# Editing a nanobody against a DUF4130 protein

The target is a protein containing DUF4130, a domain of unknown function, and the sequence here may be just one domain of it. Its site is a mostly helical surface mixing aromatic and charged side chains. Every structure and binding outcome below was computed, and none comes from an assay.

Target sequence: MIVYLYDGSFEGLLTAIYQAYYQKQKPDQILHQQEFEPSLFCQPFFIETDPVKFQKVYKAIAEKISTNALNNVFYAFLSETQGVGTLIYHYLRLGWQKGGEIDGHLSDQRVMEIQRLVQKVAGERHRMLGLLRFKELKGGLYYASFEPDYNIVALMAPHFTKRLSDQNWIIHDWKRKLAALYNRQEWLVTPLDPPKEVLLEENEGFFQDLWCQYFSSVAISGRINPRLQRQYMPVRYWRHLIEKGPENKKA

Starting nanobody: EVQLLESGGGLVQPGGSLRLSCAASGRTFGILSMAWFRQAPGKERELVSEIGIFGDTKYADSVKGRFTISRDNSKNTLYLQMNSLKPEDTAVYYCNAKVEEGDDVYDYWGQGTLVTVSS

Here is the predicted structure of the unmutated complex.
Amino acid sequence: MIVYLYDGSFEGLLTAIYQAYYQKQKPDQILHQQEFEPSLFCQPFFIETDPVKFQKVYKAIAEKISTNALNNVFYAFLSETQGVGTLIYHYLRLGWQKGGEIDGHLSDQRVMEIQRLVQKVAGERHRMLGLLRFKELKGGLYYASFEPDYNIVALMAPHFTKRLSDQNWIIHDWKRKLAALYNRQEWLVTPLDPPKEVLLEENEGFFQDLWCQYFSSVAISGRINPRLQRQYMPVRYWRHLIEKGPENKKA
Amino acid sequence: EVQLLESGGGLVQPGGSLRLSCAASGRTFGILSMAWFRQAPGKERELVSEIGIFGDTKYADSVKGRFTISRDNSKNTLYLQMNSLKPEDTAVYYCNAKVEEGDDVYDYWGQGTLVTVSS
């Protein structure tokens, strides 16, 4: 049994899919490295994330299958379901064969399971848009926290850039330690540990400094933190998917 | 099943240029790669250039820098731009597509188009 391992990122997953098409022996599974349990009958190969290979697969899904298939792959990835990398791989193998009509093959188990995950992720996003509660901090910064089942914080951000367009806000997924930040012009996603203090007012300076640091390039122009920039940069392709996806096109 | 039809061959002088086209029709989704091969009289068929599903290209050493492979996915058409042609480029040029159907990969071939480089 041949297993490809990726680092858990969307970019890493699509890099592993790239590698699967150019190897003599195709992988039986594509797994997040943290999902893998060693076995005498499994031969694991770790696939290092490559931005160029990622971009090629990303564009090929959109061009050769559909933008809807690309969105479905991204939503399924955000479900963080065990084995989802393998499911996405098999869905895409069918997608290259069926083209833009893939999502009409509703009796196919691969299509059905992808659609099921997409509906679960989209459903939680929809519910949380109405359930999320902001607390106003000093200086007009709005803060909300939650613990969603799926990785939806980035999917929620565009809604609040419109609904709270004139507000600075932070939406904080405490389960994943992941936050979306908005400065009245743009938003980004970054890792963020939950605050240690119960009173948010005592953490207000921390959130304000963090928020300004990520948005104020002038303040850090001479000393760029590569770790923050790298964790921040994948949002470019995510932002396009999120902002142009079906959830943000009202009928 | 995929059907491949080449065009654009002909007679050209050394140093000249030609552009080959290969139109793919039929069941054209599932194509993993497309390629140009050539076969000169008395020689075995050899790979000239290949383009993969994700846009990666490969070239035989004898044509690097002179030939350019490209693919128009909207028209399901493969191109080979041949510049700085030499007499040793004279051959029948074949279009090839590798197509995944289920777990199997099938090769499909065109009938070929003749390129003659002669003064």

Numbering runs sequentially along each chain, not by an antibody scheme. The site includes the target's helical residues Y18, Y21, Y22, K56, V57, A60, E63, K64, R93, W96 and Q97, and loop residues Q23, K24 and K26. Each mutant was made by editing the current lead, meaning the best nanobody so far, and was compared with it.

## Mutant 1: F29->N, I53->F

F29->N in CDR1 and I53->F in CDR2 were predicted to stabilize the complex, and this mutant became the current lead. N29 traded packing on the target's K98 for a hydrogen bond to the backbone of its Q97. I53 had rested against the target's K64 and W96, while the larger F53 also reached Y21 and Y22.

The binder's I31 and F54 gained backbone hydrogen bonds to those tyrosines, though its G30 and E100 lost their links to the target's W96 and R93. An aromatic ring plausibly suited these aromatic neighbors, but neither edit was tested alone.

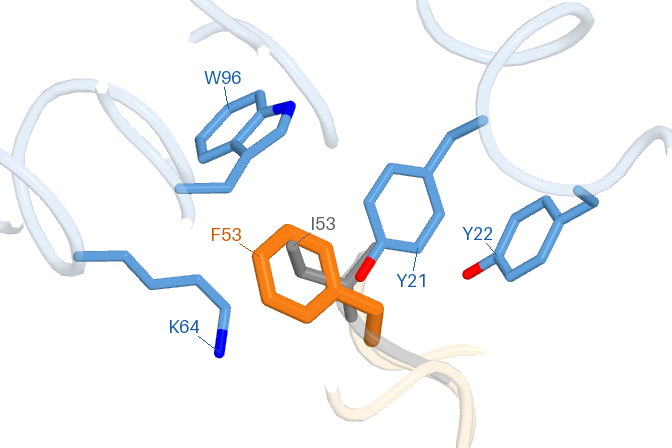
I53->F beside the target's Y21, Y22, K64 and W96, with the old side chain gray, the new one orange and target residues blue. Each close-up shows one of several predicted models, with close polar atoms joined by dashes; the description keeps to bonds found in a majority of the models.

## Mutant 2: I31->L, E100->Y

With I31->L in CDR1 and E100->Y in CDR3, the nanobody underperformed in silico, and the lead stayed. Position 31 kept its backbone hydrogen bond to the target's Y21. E100 had formed a salt bridge with the target's K26, whereas the uncharged tyrosine only grazed that loop.

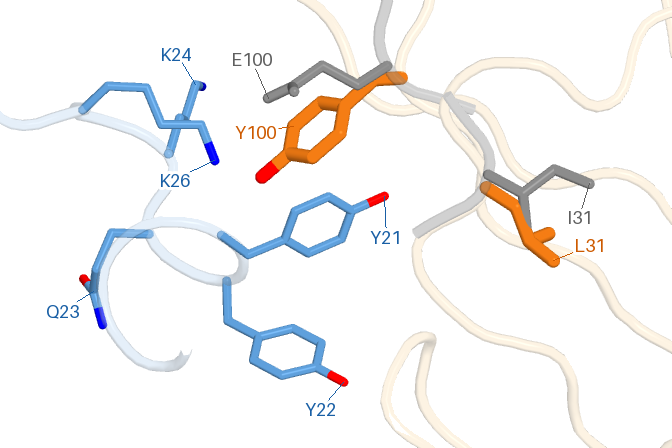
E100->Y and I31->L with the target's Y21, Y22, Q23, K24 and K26.

## Mutant 3: I31->L

On its own, I31->L was superior by the score and was carried forward. The backbone hydrogen bond to the target's Y21 was unchanged, so the contacts do not explain the gain. The result did point to E100->Y, and probably the lost salt bridge, as mutant 2's liability.

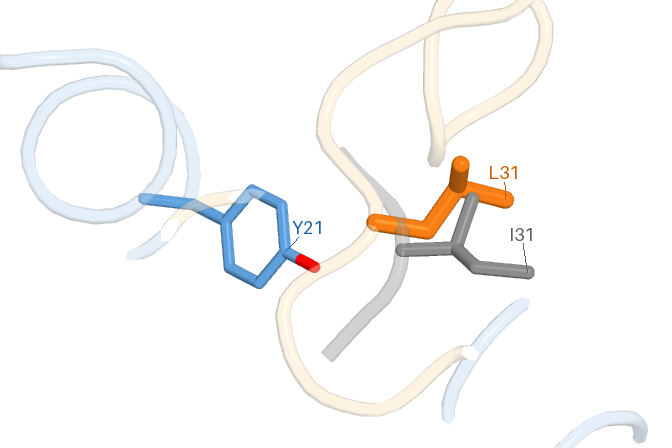
I31->L next to the target's Y21.

## Mutant 4: V105->S

V105->S in CDR3 left the score about level and was not kept. Neither valine nor serine made steady contact with the target.

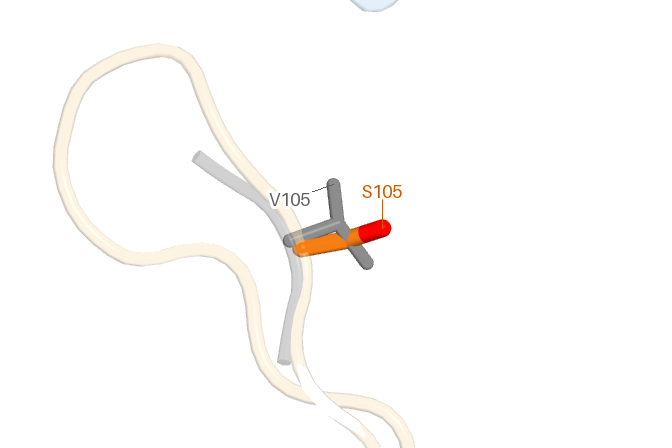
V105->S, with no target residue close enough to draw.

## Mutant 5: F53->M, D56->R, D103->R

Combining F53->M and D56->R in CDR2 with D103->R in CDR3 was predicted to destabilize the complex severely, and all were discarded. No reliable binding pose emerged. The binder's D56 had hydrogen-bonded to the target's Y22 and lain against its K56, where a positive arginine might be repelled. F53's ring was gone too, and D103 had been only marginally in contact, but the blame cannot be divided.

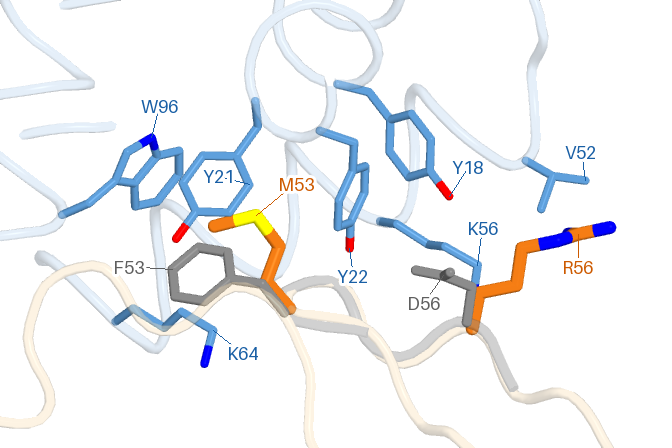
F53->M and D56->R laid onto the earlier design's pose, near the target's Y18, Y21, Y22, K56, K64 and W96.

## Mutant 6: F53->L

F53->L proved inferior by the score, so phenylalanine stayed. Leucine still packed against the target's Y21, K64 and W96, but left Y22. The binder's L31 and F54 also lost their backbone hydrogen bonds to the target's tyrosines, suggesting that the ring helped seat both loops.

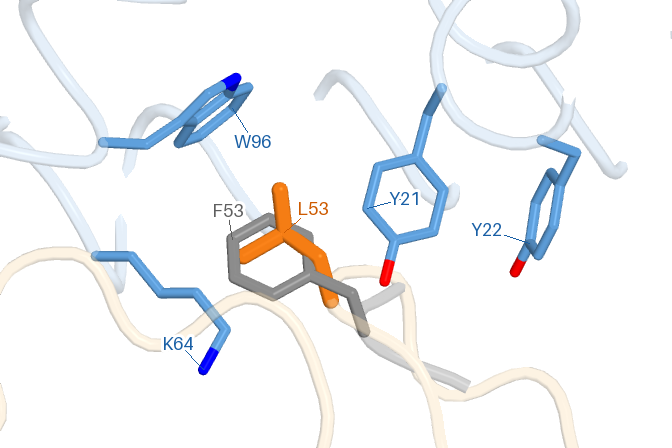
F53->L among the target's Y21, Y22, K64 and W96.

## Mutant 7: L32->I, G55->E, V105->S

Together, L32->I in CDR1, G55->E in CDR2 and V105->S outperformed in silico and became the current lead. L32 had packed on the target's Y21; I32 added Y22, which the binder's D56 now also leaned on while F53 stopped packing there. E55 sat near the target's E63, a like-charge pairing that offers no obvious benefit.

S105 remained out of contact and had been neutral alone. The gain therefore probably came from position 32 or 55, perhaps through I32's fit against the tyrosines.

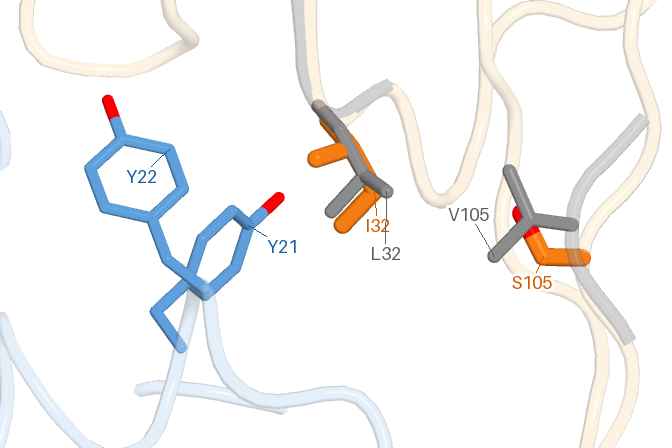
L32->I and V105->S, with the target's Y21 and Y22.

## Mutant 8: F53->L

In the new lead, F53->L was predicted to destabilize the complex and was dropped. Leucine packed on the same target residues as phenylalanine, but its backbone hydrogen bond went to Y21 instead of Y22. The binder's L31 and F54 again lost their backbone bonds, and its I32 left the target's Y22. A new salt bridge from E55 to the target's K64 evidently did not compensate.

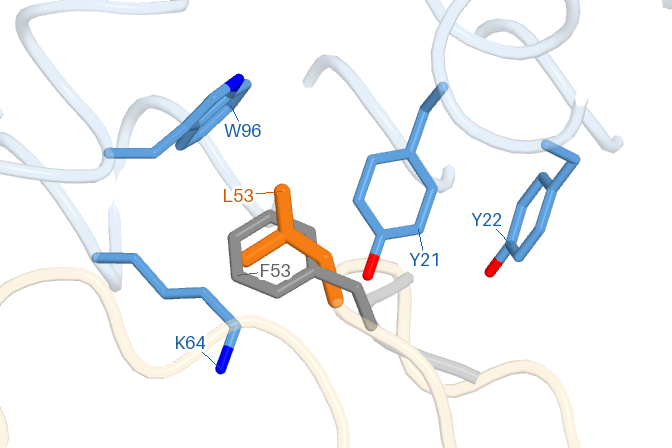
F53->L in the updated lead, with the target's Y21, Y22, K64 and W96.

## Mutant 9: F53->Y, F54->P, D56->N

The CDR2 edits F53->Y, F54->P and D56->N scored far below the lead, which was retained. This complex could not be modelled with confidence. F54 had nestled among the target's Y18, Y21, Y22, K56, V57, A60 and W96. Proline lacks that ring and constrains the backbone, making it a suspect, though the added hydroxyl at 53 or lost charge at 56 may also have mattered.

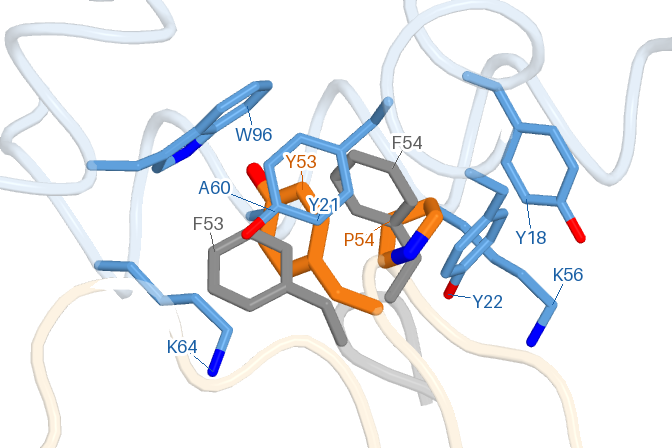
F53->Y and F54->P laid onto the earlier design's pose, amid the target's Y18, Y21, Y22, K56, A60, K64 and W96.

## Mutant 10: N29->F, F53->I

N29->F and F53->I, both returns to starting residues, underperformed in silico and were not adopted. N29 had only brushed the target's Q97, while F29 packed along Q97, K98 and G99. I53 kept its packing partners but lost the backbone bond to the target's Y22. The binder's L31 and F54 lost their backbone bonds too, echoing the leucine mutants and hinting that position 53 was responsible.

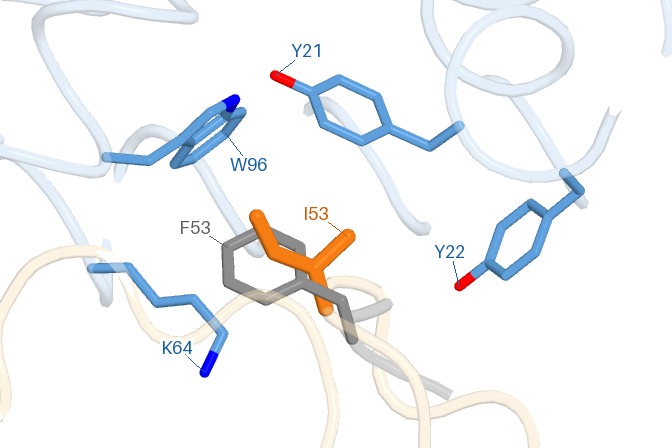
F53->I beside the target's Y21, Y22, K64 and W96.

## Mutant 11: L31->M, F54->L

Pairing L31->M with F54->L was far inferior by the score, and the lead held. No trustworthy pose was found. L31 had contacted the target through a backbone bond, whereas F54 filled a broad hydrophobic pocket. A smaller leucine may have underfilled it, although methionine's share is unknown.

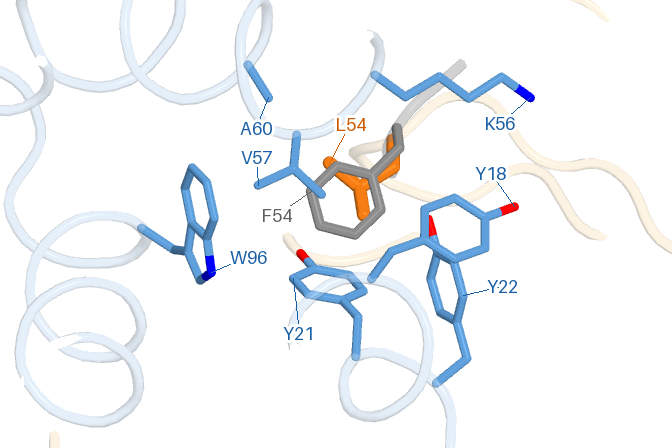
F54->L with the target's Y18, Y21, Y22, K56, V57, A60 and W96.

## Mutant 12: D56->T

D56->T alone was predicted to destabilize the complex strongly and was rejected. The aspartate had hydrogen-bonded to the target's Y18 and Y22 and packed against its Y22 and K56. Threonine bonded to Y18 and K56 but let go of Y22, and the binder's L31, I32 and F53 lost tyrosine contacts as well. A carboxylate able to bridge both tyrosines beside a lysine seems hard to replace with a hydroxyl.

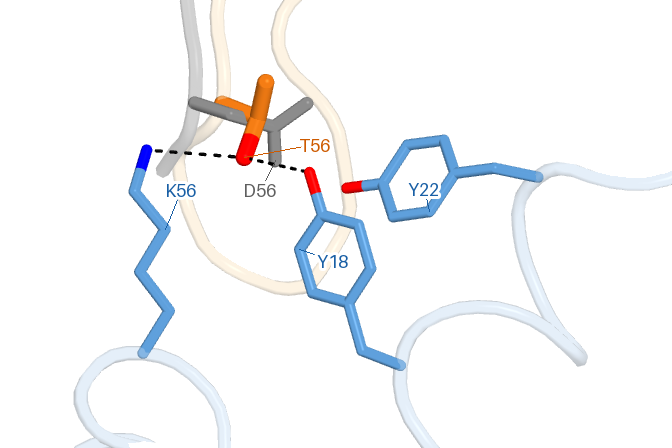
D56->T near the target's Y18, Y22 and K56.

## Mutant 13: E101->W, G102->D, D104->Q

In CDR3, E101->W, G102->D and D104->Q made little difference in silico and were not carried forward. None of these positions touched the target steadily before or after. The binder's D103 gained a salt bridge to the target's R93 without apparent benefit.

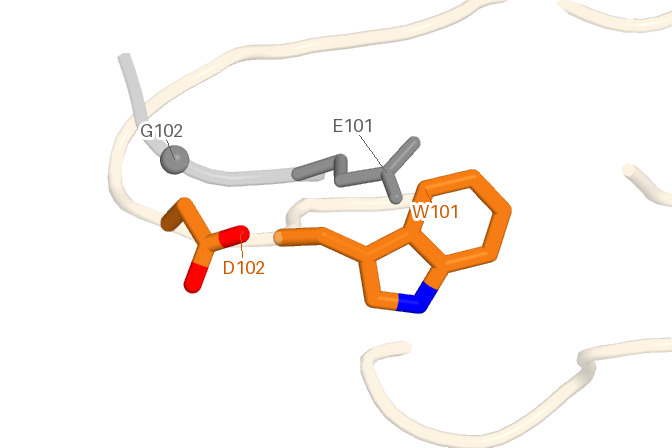
E101->W and G102->D, with no target residue close enough to draw.

## Mutant 14: L31->I, G52->I

L31->I with G52->I in CDR2 underperformed badly in silico, leaving the lead unchanged. I52 packed on the target's Y22, which glycine had hardly touched. However, the binder's I32 lost its packing there, F53 and F54 lost their backbone bonds to it, and position 31 lost steady contact. Since I31 had carried only a smaller penalty earlier, crowding by I52 probably contributed.

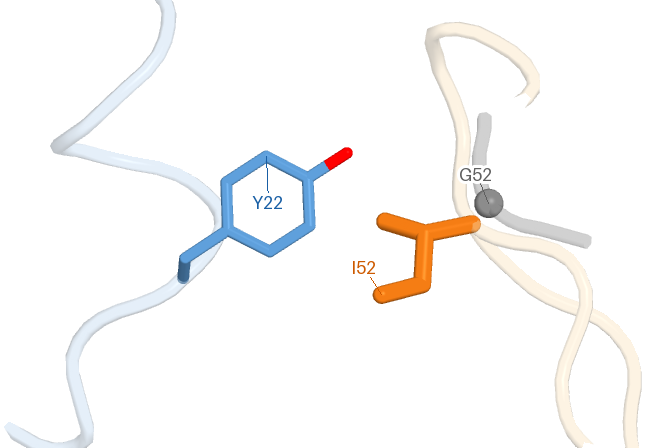
G52->I beside the target's Y22.

## What this target wants

Mutant 7 was the best design overall, far superior to the start by the score and with a confidently predicted interface. It carried F29->N, I31->L, L32->I, I53->F, G55->E and V105->S.

Final nanobody: EVQLLESGGGLVQPGGSLRLSCAASGRTNGLISMAWFRQAPGKERELVSEIGFFEDTKYADSVKGRFTISRDNSKNTLYLQMNSLKPEDTAVYYCNAKVEEGDDSYDYWGQGTLVTVSS

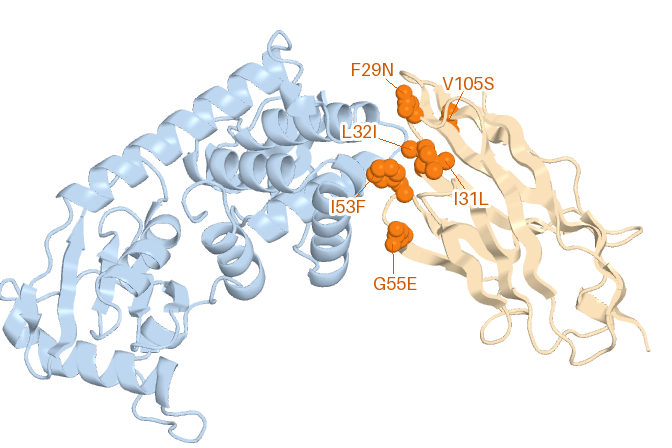
The final complex, with the target pale blue, the binder pale orange and side chains that differ from the start as orange spheres.

The predictions favor a binder whose CDR2 grips the target's Y18, Y21, Y22 and W96. That means phenylalanine at 53, aspartate at 56 and probably phenylalanine at 54, which was only replaced alongside other edits. Leucine is preferred to isoleucine at 31. More tentatively, isoleucine suits 32, and glutamate at 100 can pair with the target's K26. Binder positions 101, 102, 104 and 105 appear tolerant.

The predictions argue against aliphatic replacements at 53, threonine at 56 and, less certainly, bulk at 52. New contacts elsewhere did not rescue mutants that lost the backbone hydrogen bonds to the target's Y21 and Y22.